# A nanobody against the strands of an AlpA family regulator

The surface this nanobody covers is a largely hydrophobic patch of strands and an adjoining loop, bordered by charged helical residues. It belongs to an AlpA family transcriptional regulator from Micromonosporaceae. All structures and binding outcomes here are computed predictions, not measurements.

Target sequence: MSHDPLTGAYGRDVKLMGAHEIRMRLGGISRQRVYAITSHRSFPAPIAELQQGNVWLAEDVERWVREHRPELADEE

Starting nanobody: QVQLQESGGGLVQPGGSLRLSCAASGFTFSSNNMYWVRQAPEKGLEWVSTISYDGNTKYYKDSVKGRFTVSRDNAKNTLYLQMNSLKPEDAAQYYCAKINETPTGSGSDPEYYLYRGQGTQVTVSS

Modelled complex:
């Protein structure tokens, strides 16, 4: 298997989510509500705490959704 | 143009140590935070560590804190991960990575994704 840097094959294998993407994934919830959810100890750790905000691996978020919001997992 | 090339993986016994390196080119390394992630077959991709662009801020996944140390040498465009007290659960393909925003051509918010190299295999077995 070869990587194709012109198509961005390296980066396209790994989706990330910031707070906005998580809000949309959870049904368009408010910024205040996503902050509460993502601060709960059951929510996966972000991969970074940057000045622009936290960023998560999408696979970690989806695993959390399947465990804690199974009704939303059917909407994938 | 962007290239990330990991090295230093191998087979080690539990309790052993390895030092991973990542040679970076094709972007301004010293302006980019860098990340270590790993992928085991059943768990998918997991975040391991983050280091800020200047090397002054470091974060670790809880299960590796105290055992792993991330570092960087901006003069050599190289990222490192020192892994001590290795456990079987640490066995994985390890990738160095940077976060990219893909500029969209018109009006859309940029997308974030992780740009990673080919990885280096870490195997921990008795």

Residues are numbered sequentially along each chain, not by an antibody scheme. At the start, binder Tyr35 and Trp47 rest on target Ile47, and binder Leu45 covers target Val14 and Leu57. In CDR3, Leu114 pairs its backbone with that of target Val14. Each mutant is made from, and compared with, the baseline: the best design so far.

## The target's Ile47 strand and Val14 loop

If Thr50→Trp is introduced in CDR2, binding is predicted to suffer. Threonine hydrogen-bonds to the backbone of target Ile47, whereas the tryptophan mutant has no reliable pose. A small hydroxyl group suits an exposed strand backbone, and a bulky indole probably cannot take its place.

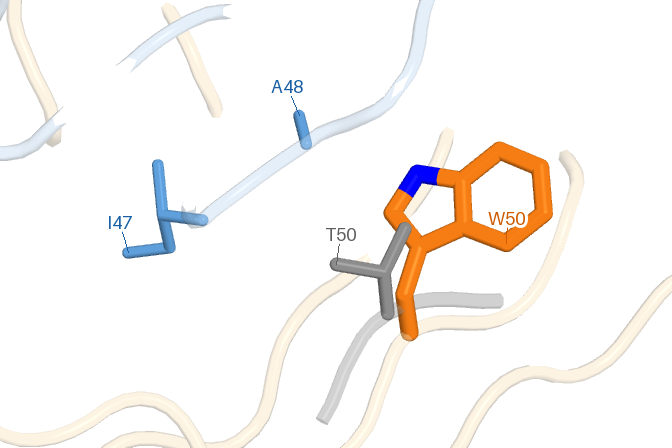
Thr50→Trp beside target Ile47 and Ala48, with the old side chain gray, the new one orange and target residues blue. Only one of the repeated predictions is pictured each time, with dashes for its possible hydrogen bonds; a bond that most other predictions lack is treated as absent in the text.

The predicted effect of Tyr113→Leu in CDR3 is reduced engagement relative to the baseline. The tyrosine only grazes target Val14 and Leu16, yet with leucine the binder cannot be placed with confidence. Such faint contacts do not explain the loss.

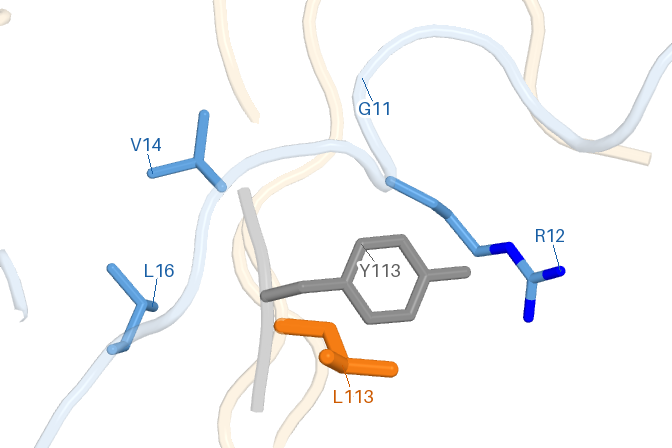
Tyr113→Leu with target Gly11, Arg12, Val14 and Leu16.

Introducing the neighbouring swap Tyr112→Phe decreases predicted affinity. The tyrosine brushes target Leu16 and Gln52, and the mutant's pose is uncertain. Only a hydroxyl is removed, which suggests that this group matters, although no hydrogen bond to the target accounts for it.

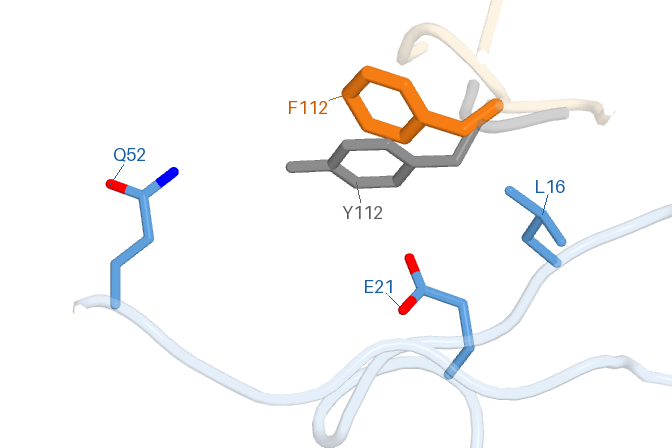
Tyr112→Phe with target Leu16, Glu21 and Gln52.

If Thr50→Met, Ile99→Trp and Tyr115→Leu are introduced together, predicted binding is severely impaired, and no dependable pose emerges. Methionine lacks the hydroxyl that threonine offers the target strand, and tryptophan adds bulk where binder Ile99 meets target Leu16. Binder Tyr115 has no lasting contact in this baseline. The blame cannot be assigned to one swap.

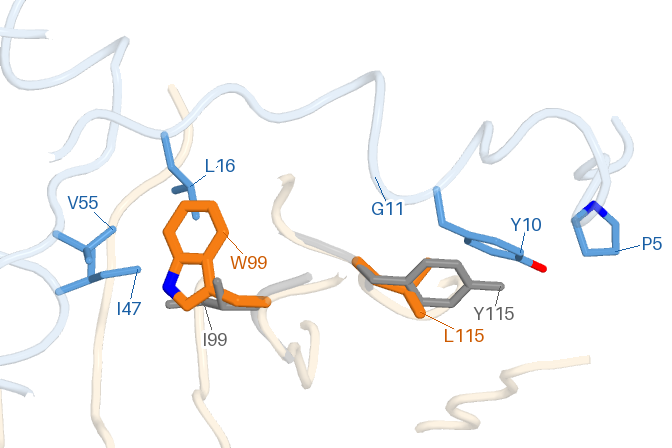
Ile99→Trp and Tyr115→Leu laid onto the baseline pose, with target residues including Tyr10, Leu16, Ile47 and Val55.

With Tyr35→Phe in CDR1, modelled engagement improves, and this mutant becomes the baseline. Either ring lies against target Ile47 and Ala48, nonpolar residues that plausibly prefer a partner with no hydroxyl to bury. Contacts also appear elsewhere: binder Leu114 reaches target Ile47, the backbone of binder Gly44 hydrogen-bonds to target Arg63, and binder Arg116 bonds to the backbone of target Gly11.

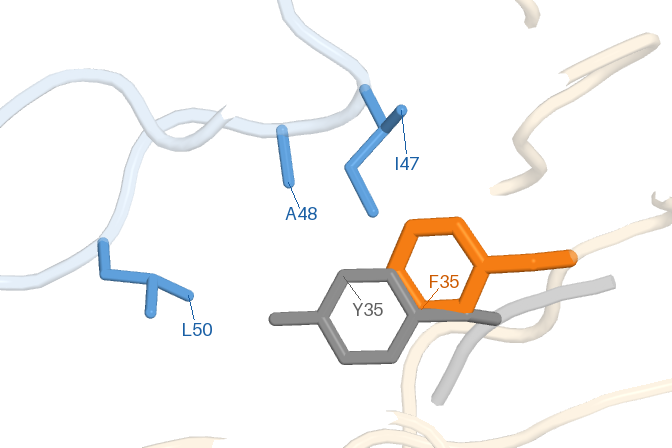
Tyr35→Phe with target Ile47, Ala48 and Leu50.

## CDR3 across target Leu16 and Leu50

Introducing Thr50→Glu, Tyr112→Asn and Tyr115→Trp sharply decreases predicted affinity and leaves the pose unresolved. In the new baseline, binder Tyr112 lies on target Leu50 and Gln52, and binder Tyr115 on target Arg12. The mutant removes the first ring, enlarges the second and brings a charge toward the target's Ile47 backbone. Any of these could be costly.

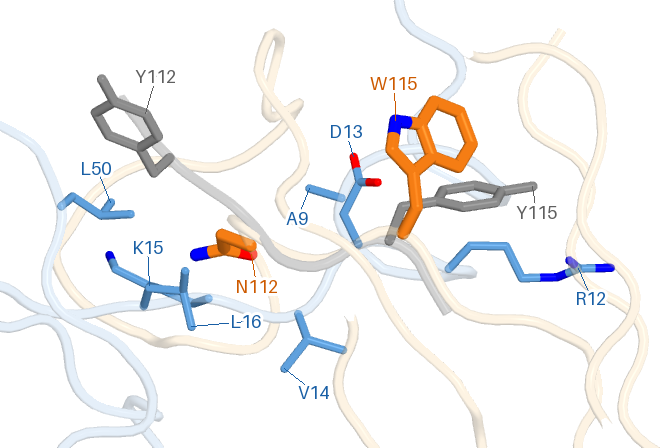
Tyr112→Asn and Tyr115→Trp laid onto the baseline pose, with target residues including Arg12, Val14, Leu16 and Leu50.

If Leu114→Phe is introduced alone, the prediction is a large loss of binding. Besides its backbone pairing, the leucine nestles among target Val14, Leu16 and Ile47. Phenylalanine is also hydrophobic but yields no trustworthy pose, so the site appears to select for shape as well.

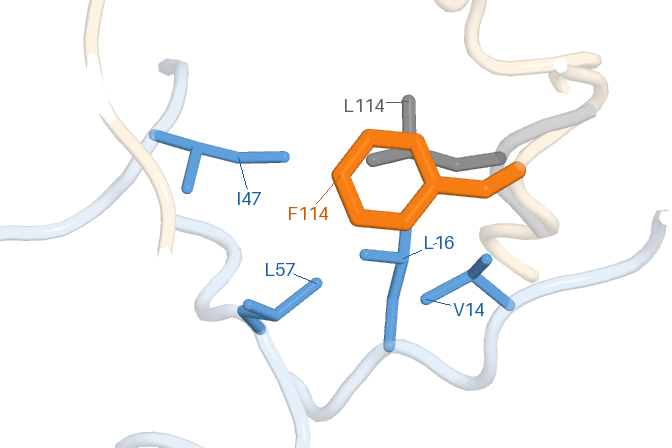
Leu114→Phe laid onto the baseline pose, with target Val14, Leu16, Ile47 and Leu57.

The combined effect of Phe35→Tyr, Pro110→Tyr and Tyr112→Lys is greatly reduced engagement in the prediction, with no settled pose. The first swap undoes the earlier gain beside target Ile47 and Ala48, while lysine replaces a ring on target Leu50 and Gln52 with a flexible, charged chain. Binder Pro110 has no persistent contact here, though its rigidity may shape CDR3.

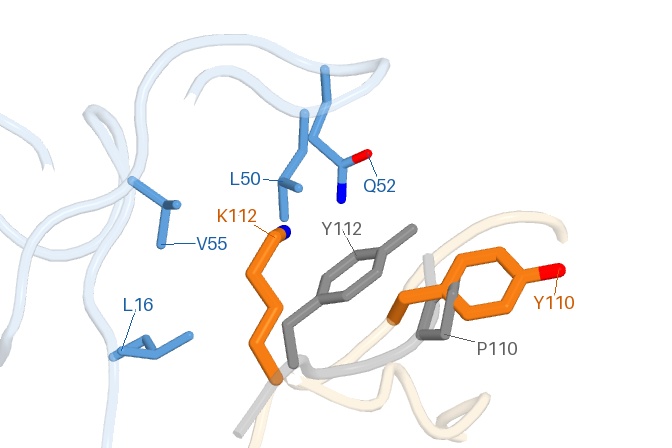
Tyr112→Lys and Pro110→Tyr laid onto the baseline pose, with target Leu16, Leu50, Gln52 and Val55.

Introducing Ile99→Leu into CDR3 increases predicted affinity, and the swap joins Phe35 in the baseline. By this stage the isoleucine sits against target Leu50, and leucine keeps that partner. Moving the branch one carbon outward may ease the fit. The contacts alone do not explain the gain, and binder Gly44 even loses its hydrogen bond to target Arg63.

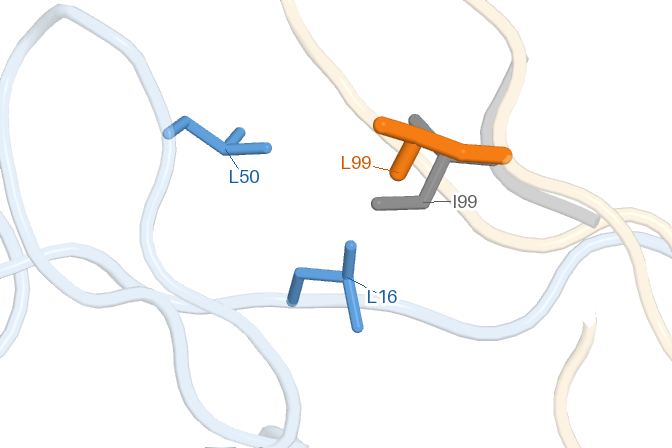
Ile99→Leu with target Leu16 and Leu50.

## The rim around target Glu21

If Tyr53→Ser in CDR2 is introduced with Thr104→Lys and Asp109→Gly in CDR3, predicted binding improves, and all three swaps are carried forward. None of the old residues touches the target consistently, nor do Ser53 and Lys104. Gly109 just reaches target Glu21, while binder Tyr112 gives up its packing against target Gln52. Removing a carboxylate near a glutamate may relieve repulsion, but no mutant isolates that swap.

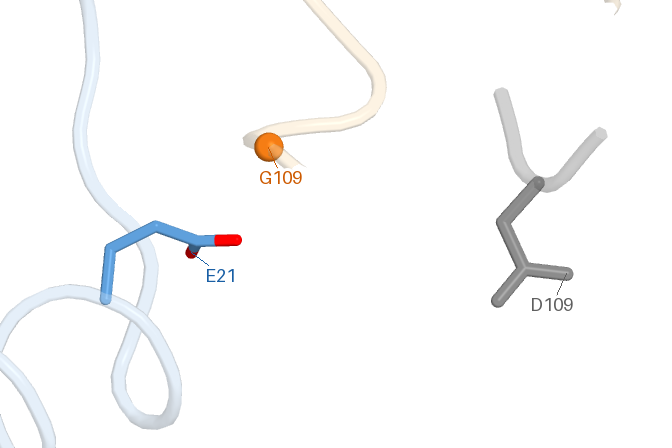
Asp109→Gly near target Glu21, with the old binder laid onto the new pose.

With Leu99→Phe, Pro110→Tyr and Tyr112→Gly, computed engagement falls far below the baseline, and the binder finds no convincing placement. Binder Leu99 and Tyr112 share target Leu50 in the baseline, and binder Pro110 now leans on target Glu21. Enlarging two side chains while deleting the third probably spoils this fit.

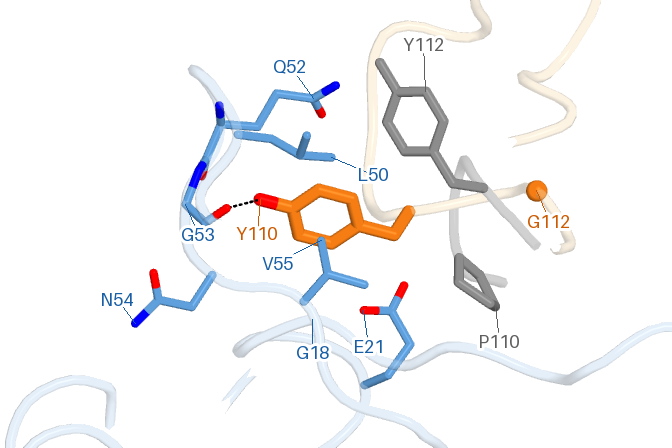
Pro110→Tyr and Tyr112→Gly with target residues including Glu21, Leu50 and Gln52.

Introducing Pro103→Tyr leaves predicted affinity about the same, and the baseline keeps its proline. Neither residue makes sustained contact with the target, so this part of CDR3 seems to offer an added ring little to do.

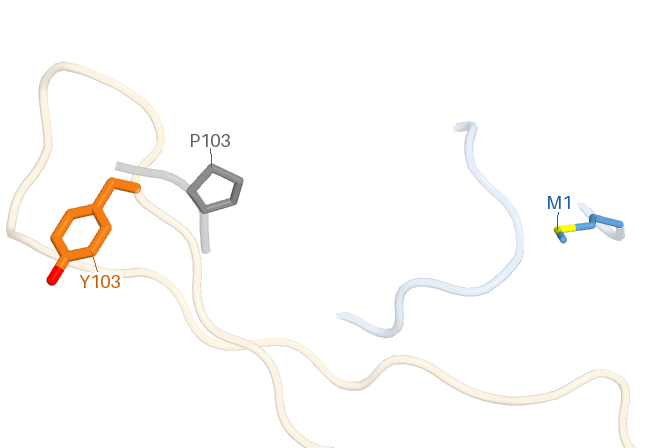
Pro103→Tyr with target Met1.

If Leu99→Ile, Ser108→Gly and Pro110→Tyr are introduced, binding is expected to be much weaker. The binder adopts a different pose, with residue 99 moving from target Leu50 to Leu16. Gly108 skims target His20, where serine had no stable contact. Tyr110 trades the proline's packing on target Glu21 for a backbone hydrogen bond to it and lies against target Gln52. These new contacts apparently fail to make up for the arrangement they replace.

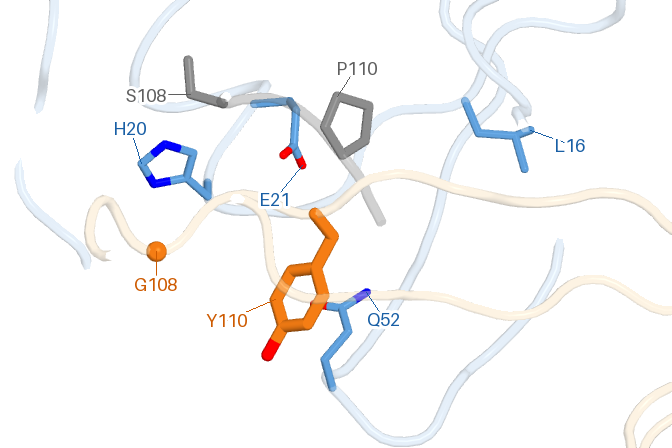
Pro110→Tyr and Ser108→Gly with target Leu16, His20, Glu21 and Gln52.

The predicted effect of Phe35→Leu, Pro103→Arg and Tyr113→Trp is a steep drop in engagement, with no credible pose. Leucine removes the flat ring from target Ile47 and Ala48, and tryptophan enlarges a side chain now resting on target Asp13. Binder position 103 lacks a regular partner and tolerates tyrosine, making the other swaps likelier, though unproven, causes.

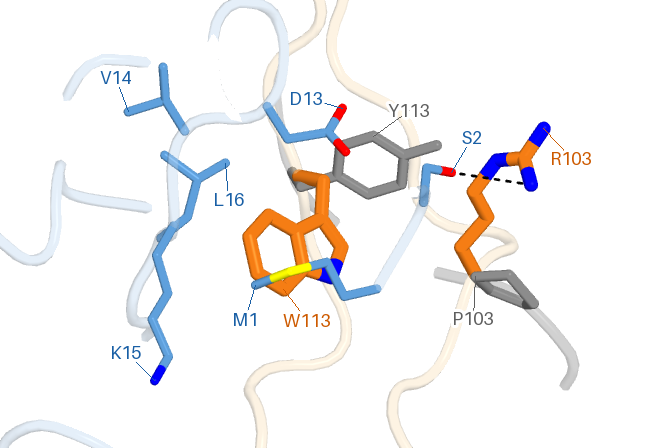
Tyr113→Trp and Pro103→Arg with target residues including Met1, Asp13, Val14 and Lys15.

Introducing Gly109→Arg leaves modelled affinity essentially unchanged, so glycine stays. Its glancing contact with target Glu21 gives way to arginine packing against target His20. This rim position seems to have room for a long, positive side chain without rewarding it.

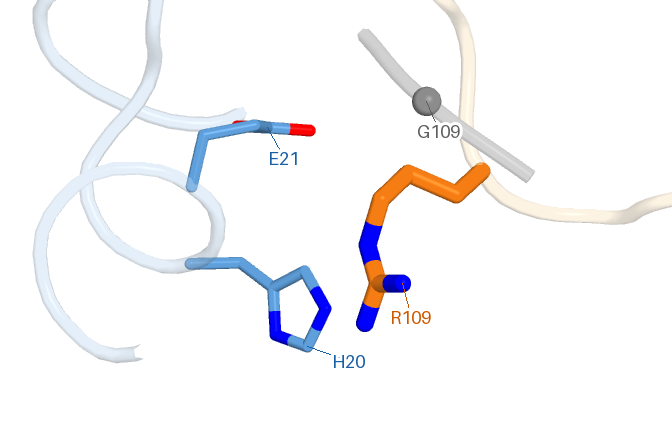
Gly109→Arg with target His20 and Glu21, the old binder laid onto the new pose.

If Glu111→His is introduced, predicted binding is impaired. The glutamate lightly touches target Gln52 and the histidine lightly touches target Glu21, but the whole pose shifts. Binder Asn33 gains a hydrogen bond to the backbone of target Glu49, while binder Leu45 and Trp47 pick up target Asp13 and Leu57, respectively. In exchange, binder Phe35 leaves target Ile47, binder Leu45 leaves target Leu57, and binder Lys43 loses its backbone bond to target Arg63. A peripheral swap can thus disturb central packing, which may be the cost here.

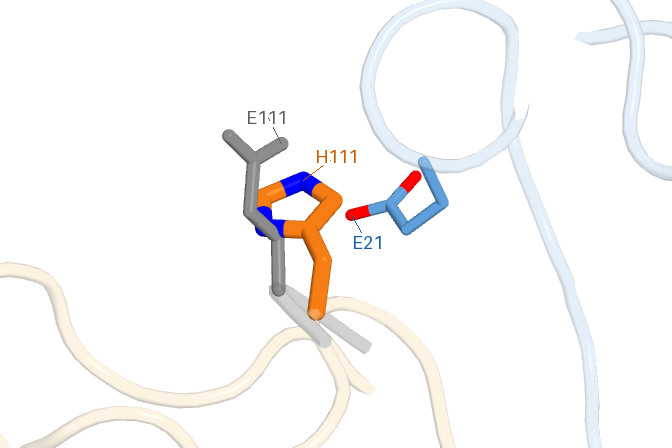
Glu111→His near target Glu21, with the old binder laid onto the new pose.

## The hollow between target Val14, Leu16 and Ile47

With Leu114→Gln, computed engagement is greatly reduced relative to the baseline, and no reliable pose remains. Glutamine could in principle keep the backbone pairing with target Val14, but it would place a polar amide among the nonpolar side chains that leucine touches. Together with the phenylalanine result, this suggests a need for both leucine's shape and its hydrophobicity.

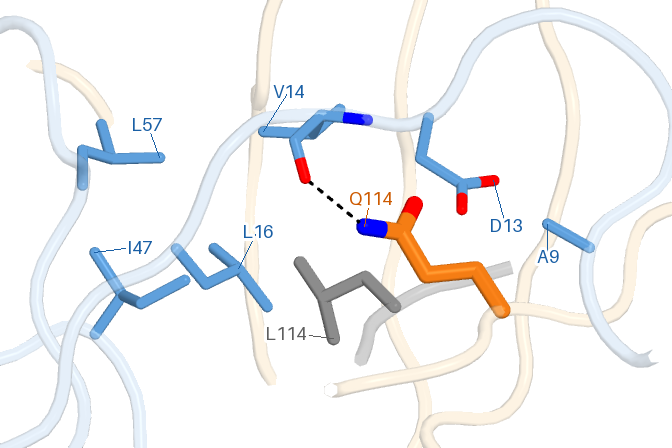
Leu114→Gln with target residues including Val14, Leu16, Ile47 and Leu57.

## The interface as a whole

The best design carries Tyr35→Phe, Tyr53→Ser, Ile99→Leu, Thr104→Lys and Asp109→Gly. Its interface is modelled with confidence, and it is predicted to bind far better than the starting nanobody.

Final sequence: QVQLQESGGGLVQPGGSLRLSCAASGFTFSSNNMFWVRQAPEKGLEWVSTISSDGNTKYYKDSVKGRFTVSRDNAKNTLYLQMNSLKPEDAAQYYCAKLNETPKGSGSGPEYYLYRGQGTQVTVSS

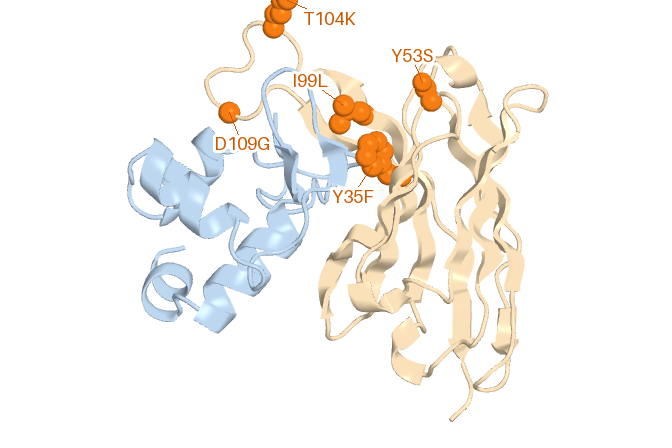
The final complex, with the target pale blue, the binder pale orange and side chains that differ from the start as orange spheres.

The predictions favor a binder that covers the target's hydrophobic patch with closely fitting side chains. That means phenylalanine at binder position 35 over target Ile47 and Ala48, leucine at 99 against target Leu50, and leucine at 114 among target Val14, Leu16 and Ile47. Framework Leu45 and Trp47, never varied, complete the cover. Hydrogen bonds involving backbone surround it, linking binder Thr50 to target Ile47, binder Leu114 to target Val14, binder Arg116 to target Arg12 despite their like charges, and binder Lys43 and Leu45 to target Arg63.

In CDR3, the predictions favor keeping Glu111, Tyr112 and Tyr113. The same may hold for Pro110 and Tyr115, which change only in combined mutants. Binder positions 103 and 109 are more permissive, although an acid at 109 may be unwelcome. The changes to avoid are bulk in place of the small hydroxyl side chain at 50, a ring hydroxyl at 35, and an aromatic or polar residue at 114. On weaker evidence, the predictions also disfavor aromatic rings at 99 and 110.